The target was a TPR repeat-containing serine/threonine protein kinase from Hallella multisaccharivorax DSM 17128.

Target sequence, possibly a single domain: MSDNAKDIMKKALDLLNNNQLEEARPLLEEYIKLCPEESEGWRLAAQVDLNSFHDVDKAYDELIEALRL

Starting nanobody, numbered sequentially rather than by an antibody scheme: QVQLQESGGGLVQTGGSLRLSCKASGRTFGILLSAWSRQAPGKQREFVASIRSPNGKPYYSGSVKGRFTVSRDNAKETVYLQMNDLKPEDSAVYYCAAFVREREGGTLVVNQYWGRGTQVTVSS

Backbone model:
Amino acid sequence: MSDNAKDIMKKALDLLNNNQLEEARPLLEEYIKLCPEESEGWRLAAQVDLNSFHDVDKAYDELIEALRL
Amino acid sequence: QVQLQESGGGLVQTGGSLRLSCKASGRTFGILLSAWSRQAPGKQREFVASIRSPNGKPYYSGSVKGRFTVSRDNAKETVYLQMNDLKPEDSAVYYCAAFVREREGGTLVVNQYWGRGTQVTVSS
């Protein structure tokens, strides 16, 4: 995992810990593009999508991808 | 918070059928998605099937679609995997998994749980 991807995840986790879901979402999407094989990114993206109530089908697809990894 | 226990594994001949069960206990009301995965010796774990908790919508891997059926009995907190037309390639330890929405402090998180597995062996 690149240092850039690690920094993105750290920043995303800090935002999630402060309940800043909208700010964390684009960082998690970027993390997934950089590290599509890491299940943690997919699980956290699903968490954000479910808690923001924007796209339930997308959240379930993300959970399924986390299970594949 | 959630414990998963698989049962129903065993030895079956090619072309045969078997039904696996996964009983959930604990704080099960937060279960969002239940799933089956499997792992054969020397291979990576692979996804088999999943079922959504609220509406029972299933999803299957291409290798099992048409042969396996996942279902849920909410009253029993049990998820089933009906496996038909079994092949030697289906031999594996089958694991039940669940994603559960849980409250941790002021935040709702999604945690993942696994069962211990049940062995399925398909003889040729």
């Amino acid at each position: 995992m690149s240092d850039n991807a690690k920094d993105i995840m750290k920043k995303a986790l800090d935002l999630l810990n402060n309940n800043q879901l909208e700010e964390a979402r684009p960082l998690l999407e970027e993390y997934i593009k950089l590290c599509p094989e890491e299940s943690e990114g997919w699980r956290l993206a699903a968490q954000v999508d479910l808690n923001s109530f924007h796209d339930v089908d997308k959240a379930y697809d993300e959970l399924i991808e986390a299970l594949r990894l | 918070q959630v414990q998963l226990q698989e049962s129903g594994g065993g030895l079956v001949q090619t072309g045969g059928s078997l039904r696996l069960s996964c009983k959930a206990s604990g704080r099960t009301f937060g279960i969002l998605l239940s799933a089956w995965s499997r792992q054969a010796p020397g291979k990576q774990r692979e996804f088999v099937a999943s079922i959504r908790s609220p509406n029972g919508k299933p999803y299957y891997s291409g290798s099992v679609k048409g042969r396996f059926t996942v279902s849920r009995d909410n009253a029993k907190e049990t998820v089933y995997l009906q496996m038909n037309d079994l092949k030697p390639e289906d031999s594996a330890v089958y694991y039940c998994a669940a994603f559960v929405r849980e409250r941790e402090g002021g935040t709702l998180v999604v945690n993942q749980y696994w069962g211990r597995g049940t062995q399925v062996t398909v003889s040729s």

All structures here were computed rather than measured, so every effect on binding is a prediction.

## Mutant 1: positions 55 and 110

Under Asn55Gly+Val110Leu, predicted binding was essentially unaffected, and the starting design remained the template, the best design so far. Position 55 in CDR2 made no lasting contact with either side chain. In CDR3, Val110 hydrogen-bonded through its backbone to target Arg43 and Gln47 and lay against Gln47. Leucine kept these interactions and also reached target Ala46, Leu50 and Leu63, yet the pair brought no net gain.

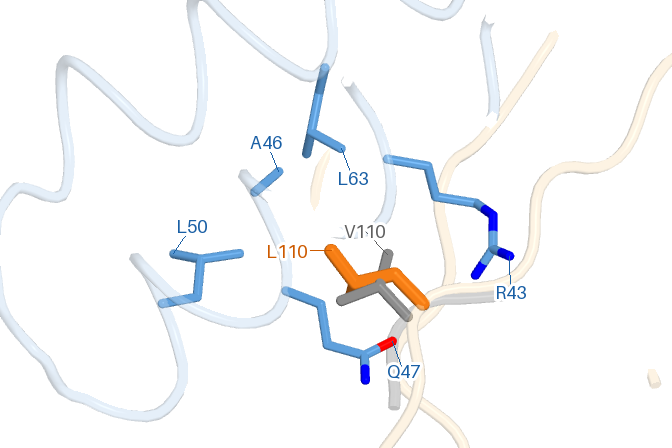
Val110Leu near target Arg43, Ala46, Gln47, Leu50 and Leu63, with the old side chain gray, the new one orange and target residues blue. Throughout, dashed lines are the polar contacts of just the one model drawn; the text goes by what most predictions agree on, which may be fewer bonds.

## Mutant 2: positions 59 and 110

Tyr59Lys+Val110Leu was a probable impairment to binding. Tyr59 in CDR2 had rested on target Ile64, and the mutant could not be placed reliably on the target. Since Val110Leu had appeared tolerable, the likelier cause was trading an aromatic ring for a charged side chain beside a hydrophobic residue.

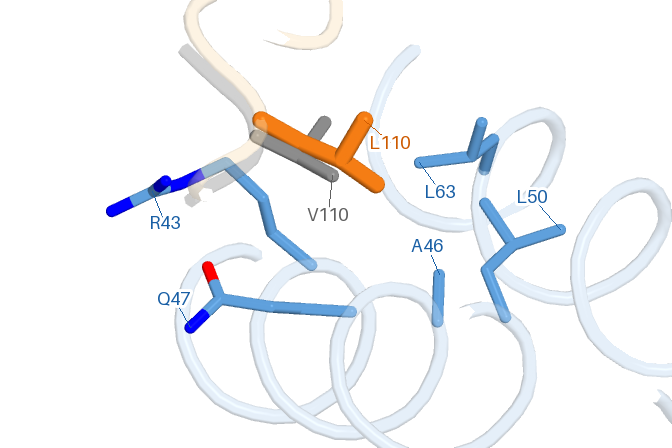
Val110Leu with target Arg43, Ala46, Gln47, Leu50 and Leu63.

## Mutant 3: positions 52 and 99

After Arg52Lys+Phe99Leu, the binder was predicted to hold the target more loosely than the template did. Arg52 in CDR2 had formed a salt bridge with target Asp57 and leaned on Tyr60, while Phe99 in CDR3 had nestled among target Arg43, Leu63 and Leu67. No dependable complex emerged. Lysine lacks arginine's flat guanidinium group and leucine lacks the ring, so either seemingly conservative change could have been responsible.

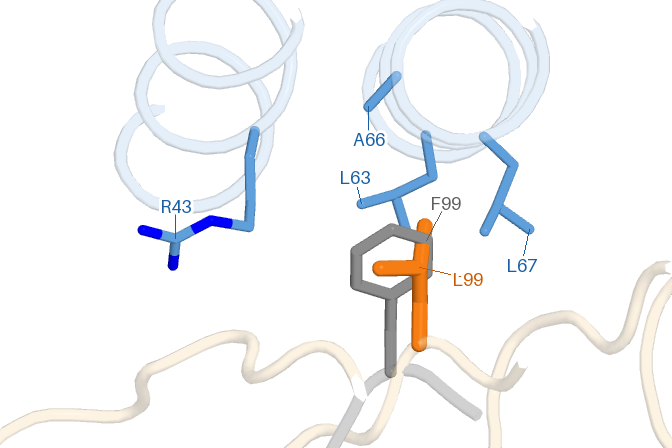
Phe99Leu with target Arg43, Leu63, Ala66 and Leu67.

## Mutant 4: position 110

The call for Val110Gln was that predicted binding went down. Valine had sat against target Gln47, whereas the mutant's binding geometry was uncertain. Leucine here had reached nonpolar target residues, which suggested that a polar amide was poorly suited to the site.

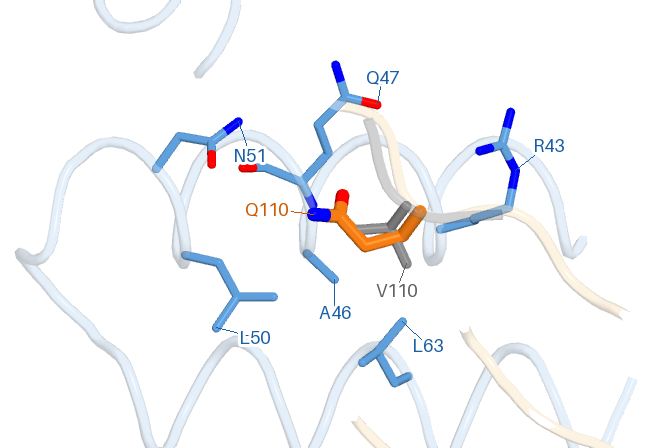
Val110Gln with target Arg43, Ala46, Gln47, Leu50, Asn51 and Leu63.

## Mutant 5: position 107

Thr107Val was likely a large improvement, and it became the template. Thr107 in CDR3 had no stable partner, but valine settled against target Asn17. Binder Gly106 gained a backbone hydrogen bond to target Asn19, and framework Phe47 reached target Ile64, while binder Ala35 eased away from target Leu67. Replacing a hydroxyl with a methyl preserved the branched shape and may have helped the loop lie against the target.

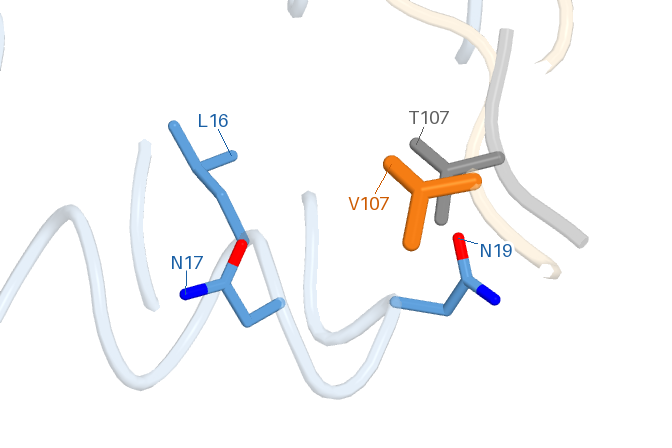
Thr107Val with target Leu16, Asn17 and Asn19.

## Mutant 6: position 35

In our computational screen, Ala35Val was predicted to weaken binding greatly. Ala35 in CDR1 only grazed target Leu67 in the template, and valine gave no trustworthy arrangement of the two proteins. There may have been too little room for a branched side chain.

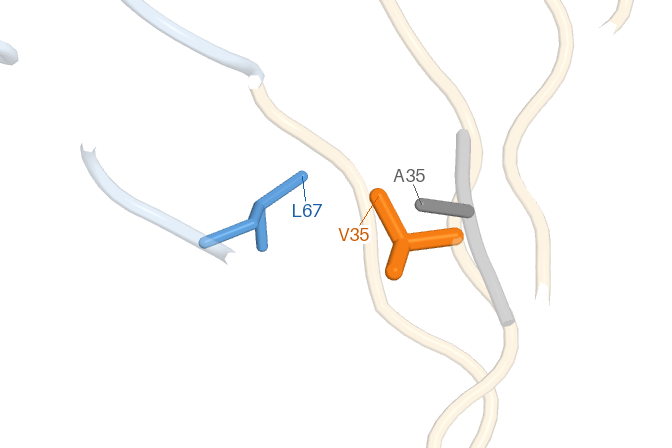
Ala35Val with target Leu67.

## Mutant 7: positions 33 and 99

Under Leu33Ile+Phe99Tyr, modelled binding was far worse. Leu33 in CDR1 had touched target Tyr60 and Leu63; isoleucine kept Leu63 but exchanged Tyr60 for Ile64 and Leu67. Tyr99 retained phenylalanine's partners and added target Ala66.

Despite some new packing elsewhere, binder Phe47 left target Ile64, and hydrogen bonds disappeared between framework Arg45 and the target's Leu67 backbone and between binder Arg101 and target Asn51. The pair may have shifted the wider interface, though neither substitution could be blamed alone.

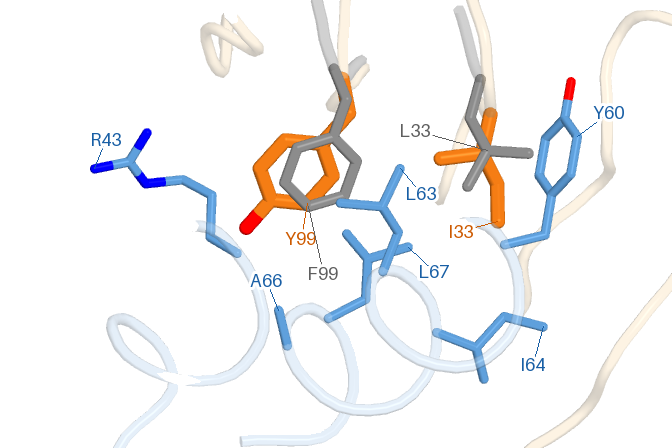
Leu33Ile+Phe99Tyr with target Arg43, Tyr60, Leu63, Ile64, Ala66 and Leu67.

## Mutant 8: positions 59 and 101

Tyr59Val+Arg101Thr meant a probable severe impairment. In the template, Tyr59 covered target Ile64 and Arg101 in CDR3 hydrogen-bonded to target Asn51. The shorter replacements might have fallen short of these partners, but the modelled complex was too uncertain to tell.

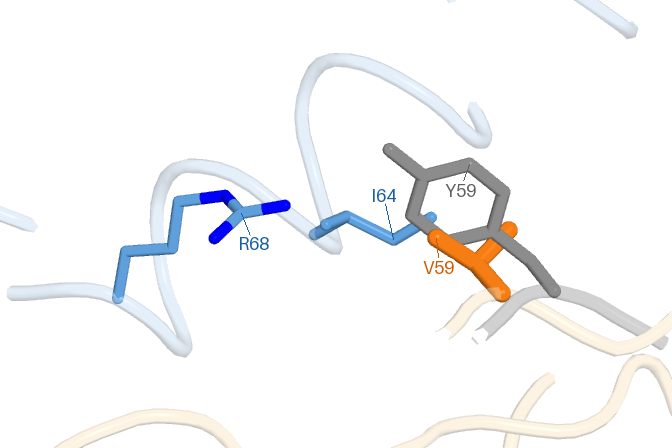
Tyr59Val with target Ile64 and Arg68.

## Mutant 9: position 50

After Ser50Arg, the binder was expected to grip more loosely than the template. Ser50 in CDR2 had only skimmed target Ile64, and arginine made fuller contact. Binder Leu32 also gained packing, but binder Leu33, Phe47 and Arg45 lost their respective interactions with target Tyr60, Ile64 and Leu67. The bulky side chain seemed to gain its place at the expense of established contacts.

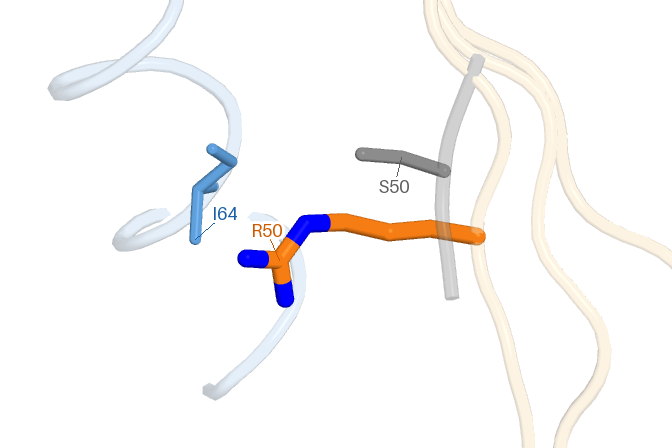
Ser50Arg with target Ile64.

## Mutant 10: position 52

For Arg52Ser, the call was a steep fall in predicted binding. No credible bound structure resulted. Short, neutral serine presumably could replace neither arginine's salt bridge to target Asp57 nor its packing against Tyr60.

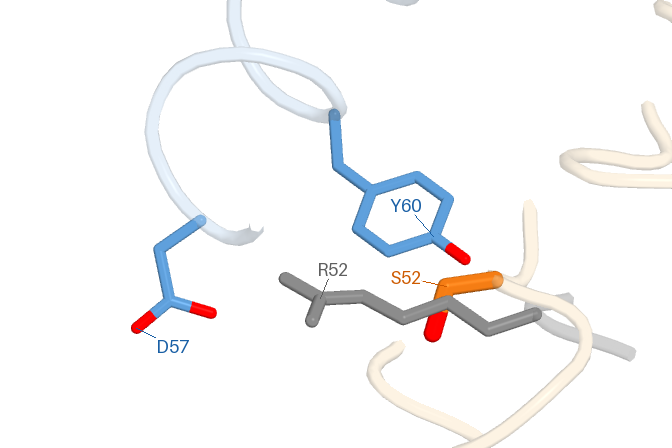
Arg52Ser with target Asp57 and Tyr60.

## Mutant 11: position 99

Phe99Pro was likely a major setback. Proline kept contact with target Leu63 but lost Arg43 and Leu67. Farther along CDR3, Gly106 and Val107 parted from target Asn19 and Asn17, and new packing by binder Leu32 and Gln112 did not compensate. Besides removing the aromatic ring, proline may have redirected the loop by restricting its backbone.

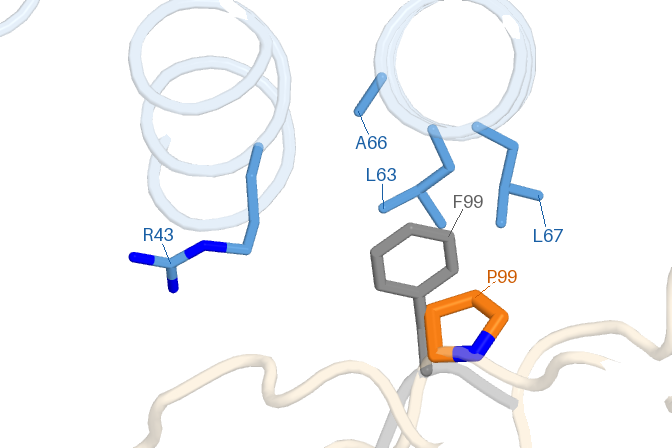
Phe99Pro with target Arg43, Leu63, Ala66 and Leu67.

## Mutant 12: position 33

Our screen predicted that Leu33Lys would weaken binding sharply. Leucine had lain against target Tyr60 and Leu63, and lysine's placement could not be established. Burying a charge on this largely hydrophobic patch was probably costly.

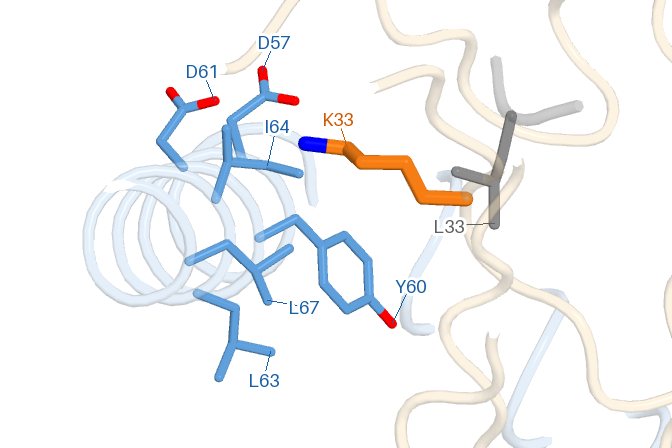
Leu33Lys with target Asp57, Tyr60, Asp61, Leu63, Ile64 and Leu67.

## Mutant 13: position 54

Under Pro54Ser, predicted binding was better, and the substitution joined Thr107Val in the template. Both proline and serine at this CDR2 position merely brushed target Tyr60, so the contacts did not explain the gain.

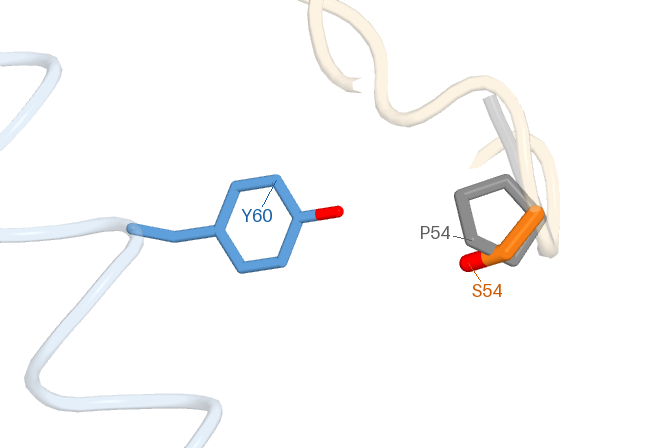
Pro54Ser with target Tyr60.

## Mutant 14: positions 99 and 101

Phe99Met+Arg101Thr was a probable impairment, and a large one. Phe99 had fitted against target Arg43, Leu63 and Leu67, and Arg101 had bonded to target Asn51, but the mutant found no convincing binding mode. Flexible methionine may have been a poor stand-in for the ring, although Arg101Thr had also featured in an earlier predicted loss.

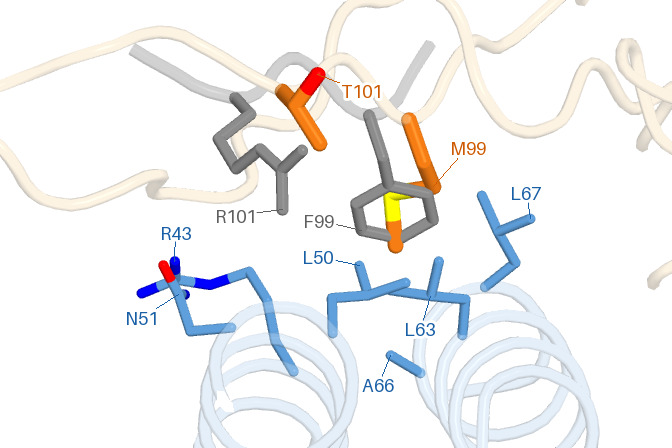
Phe99Met+Arg101Thr with target Arg43, Leu50, Asn51, Leu63, Ala66 and Leu67.

## Mutant 15: positions 101 and 110

After Arg101Asn+Val110Ile, the binder was predicted to hold on more tightly than the template, and both substitutions were carried forward. Asn101 preserved the hydrogen bond to target Asn51 without arginine's charge. Ile110 kept the backbone bonds to target Arg43 and Gln47 and extended its packing from Gln47 to Ala46.

Binder Leu32 gained packing against target Leu50 and Tyr60, as did binder Leu108 against target Asn51. Meanwhile, binder Leu33 left target Leu63, and binder Gly106 and Val107 released target Asn19 and Asn17. A snugger fit along the target's helices may have outweighed those losses, but neither substitution was tested alone.

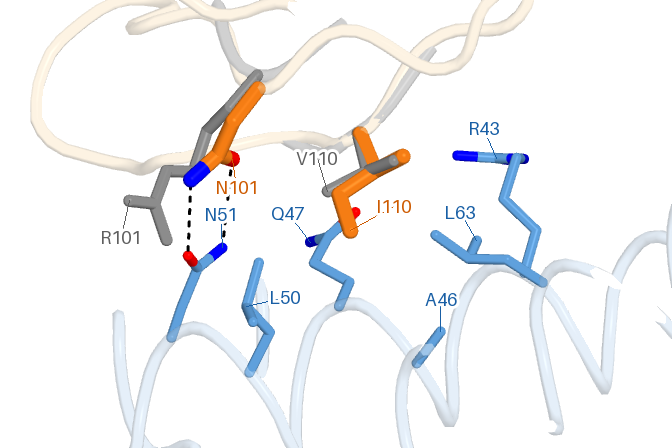
Arg101Asn+Val110Ile with target Arg43, Ala46, Gln47, Leu50, Asn51 and Leu63.

## Mutant 16: position 112

The call for Gln112Glu was that predicted binding stayed flat, so the template was kept. Gln112 in CDR3 made only glancing contact with target Leu67, and glutamate lightly touched Arg43 as well. Despite the opposite charges, no salt bridge appeared.

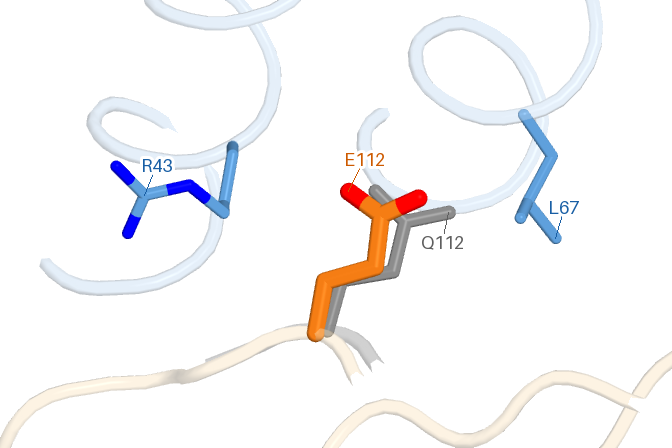
Gln112Glu with target Arg43 and Leu67.

## The final design

The best design carried Pro54Ser+Arg101Asn+Thr107Val+Val110Ile. It was predicted to bind far better than the starting nanobody, with a confidently modelled interface.

Final sequence: QVQLQESGGGLVQTGGSLRLSCKASGRTFGILLSAWSRQAPGKQREFVASIRSSNGKPYYSGSVKGRFTVSRDNAKETVYLQMNDLKPEDSAVYYCAAFVNEREGGVLVINQYWGRGTQVTVSS

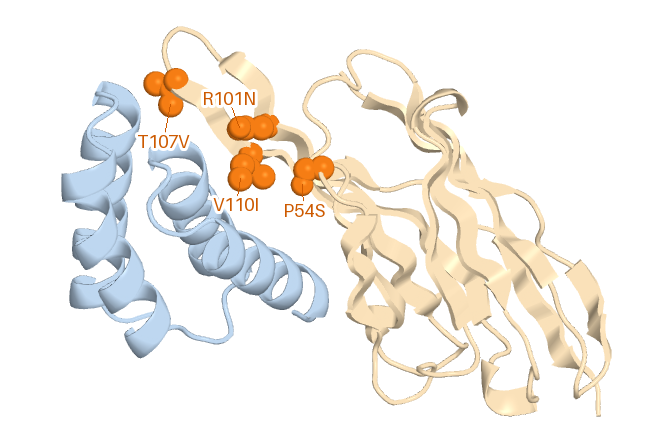
The final complex, with the target pale blue, the binder pale orange and side chains that differ from the start as orange spheres.

## What the predictions favored

The predictions favored hydrophobic cover for the target's helical face at Tyr60, Leu63, Ile64 and Leu67. The binder supplied it with leucines at 32 and 33, a small alanine at 35 and aromatic rings at 47, 59, 99 and 114. Polar anchors accompanied this packing: binder Arg52 paired with target Asp57, binder Asn101 bonded to target Asn51, and the CDR3 backbone at 108 and 110 engaged target Arg43, Gln47 and Asn51.

Valine at binder position 107 gave the largest predicted gain, although its contact did not persist, and serine was preferred to proline at 54. Position 110 suited an aliphatic side chain, with isoleucine doing best alongside Asn101.

The binder changes to avoid were lysine at 33, glutamine at 110, added bulk at 35 or 50, and loss of arginine at 52. Every mutant that replaced Phe99 or Tyr59 also had weaker predicted binding, though most carried a second substitution, so keeping both rings was the safer choice.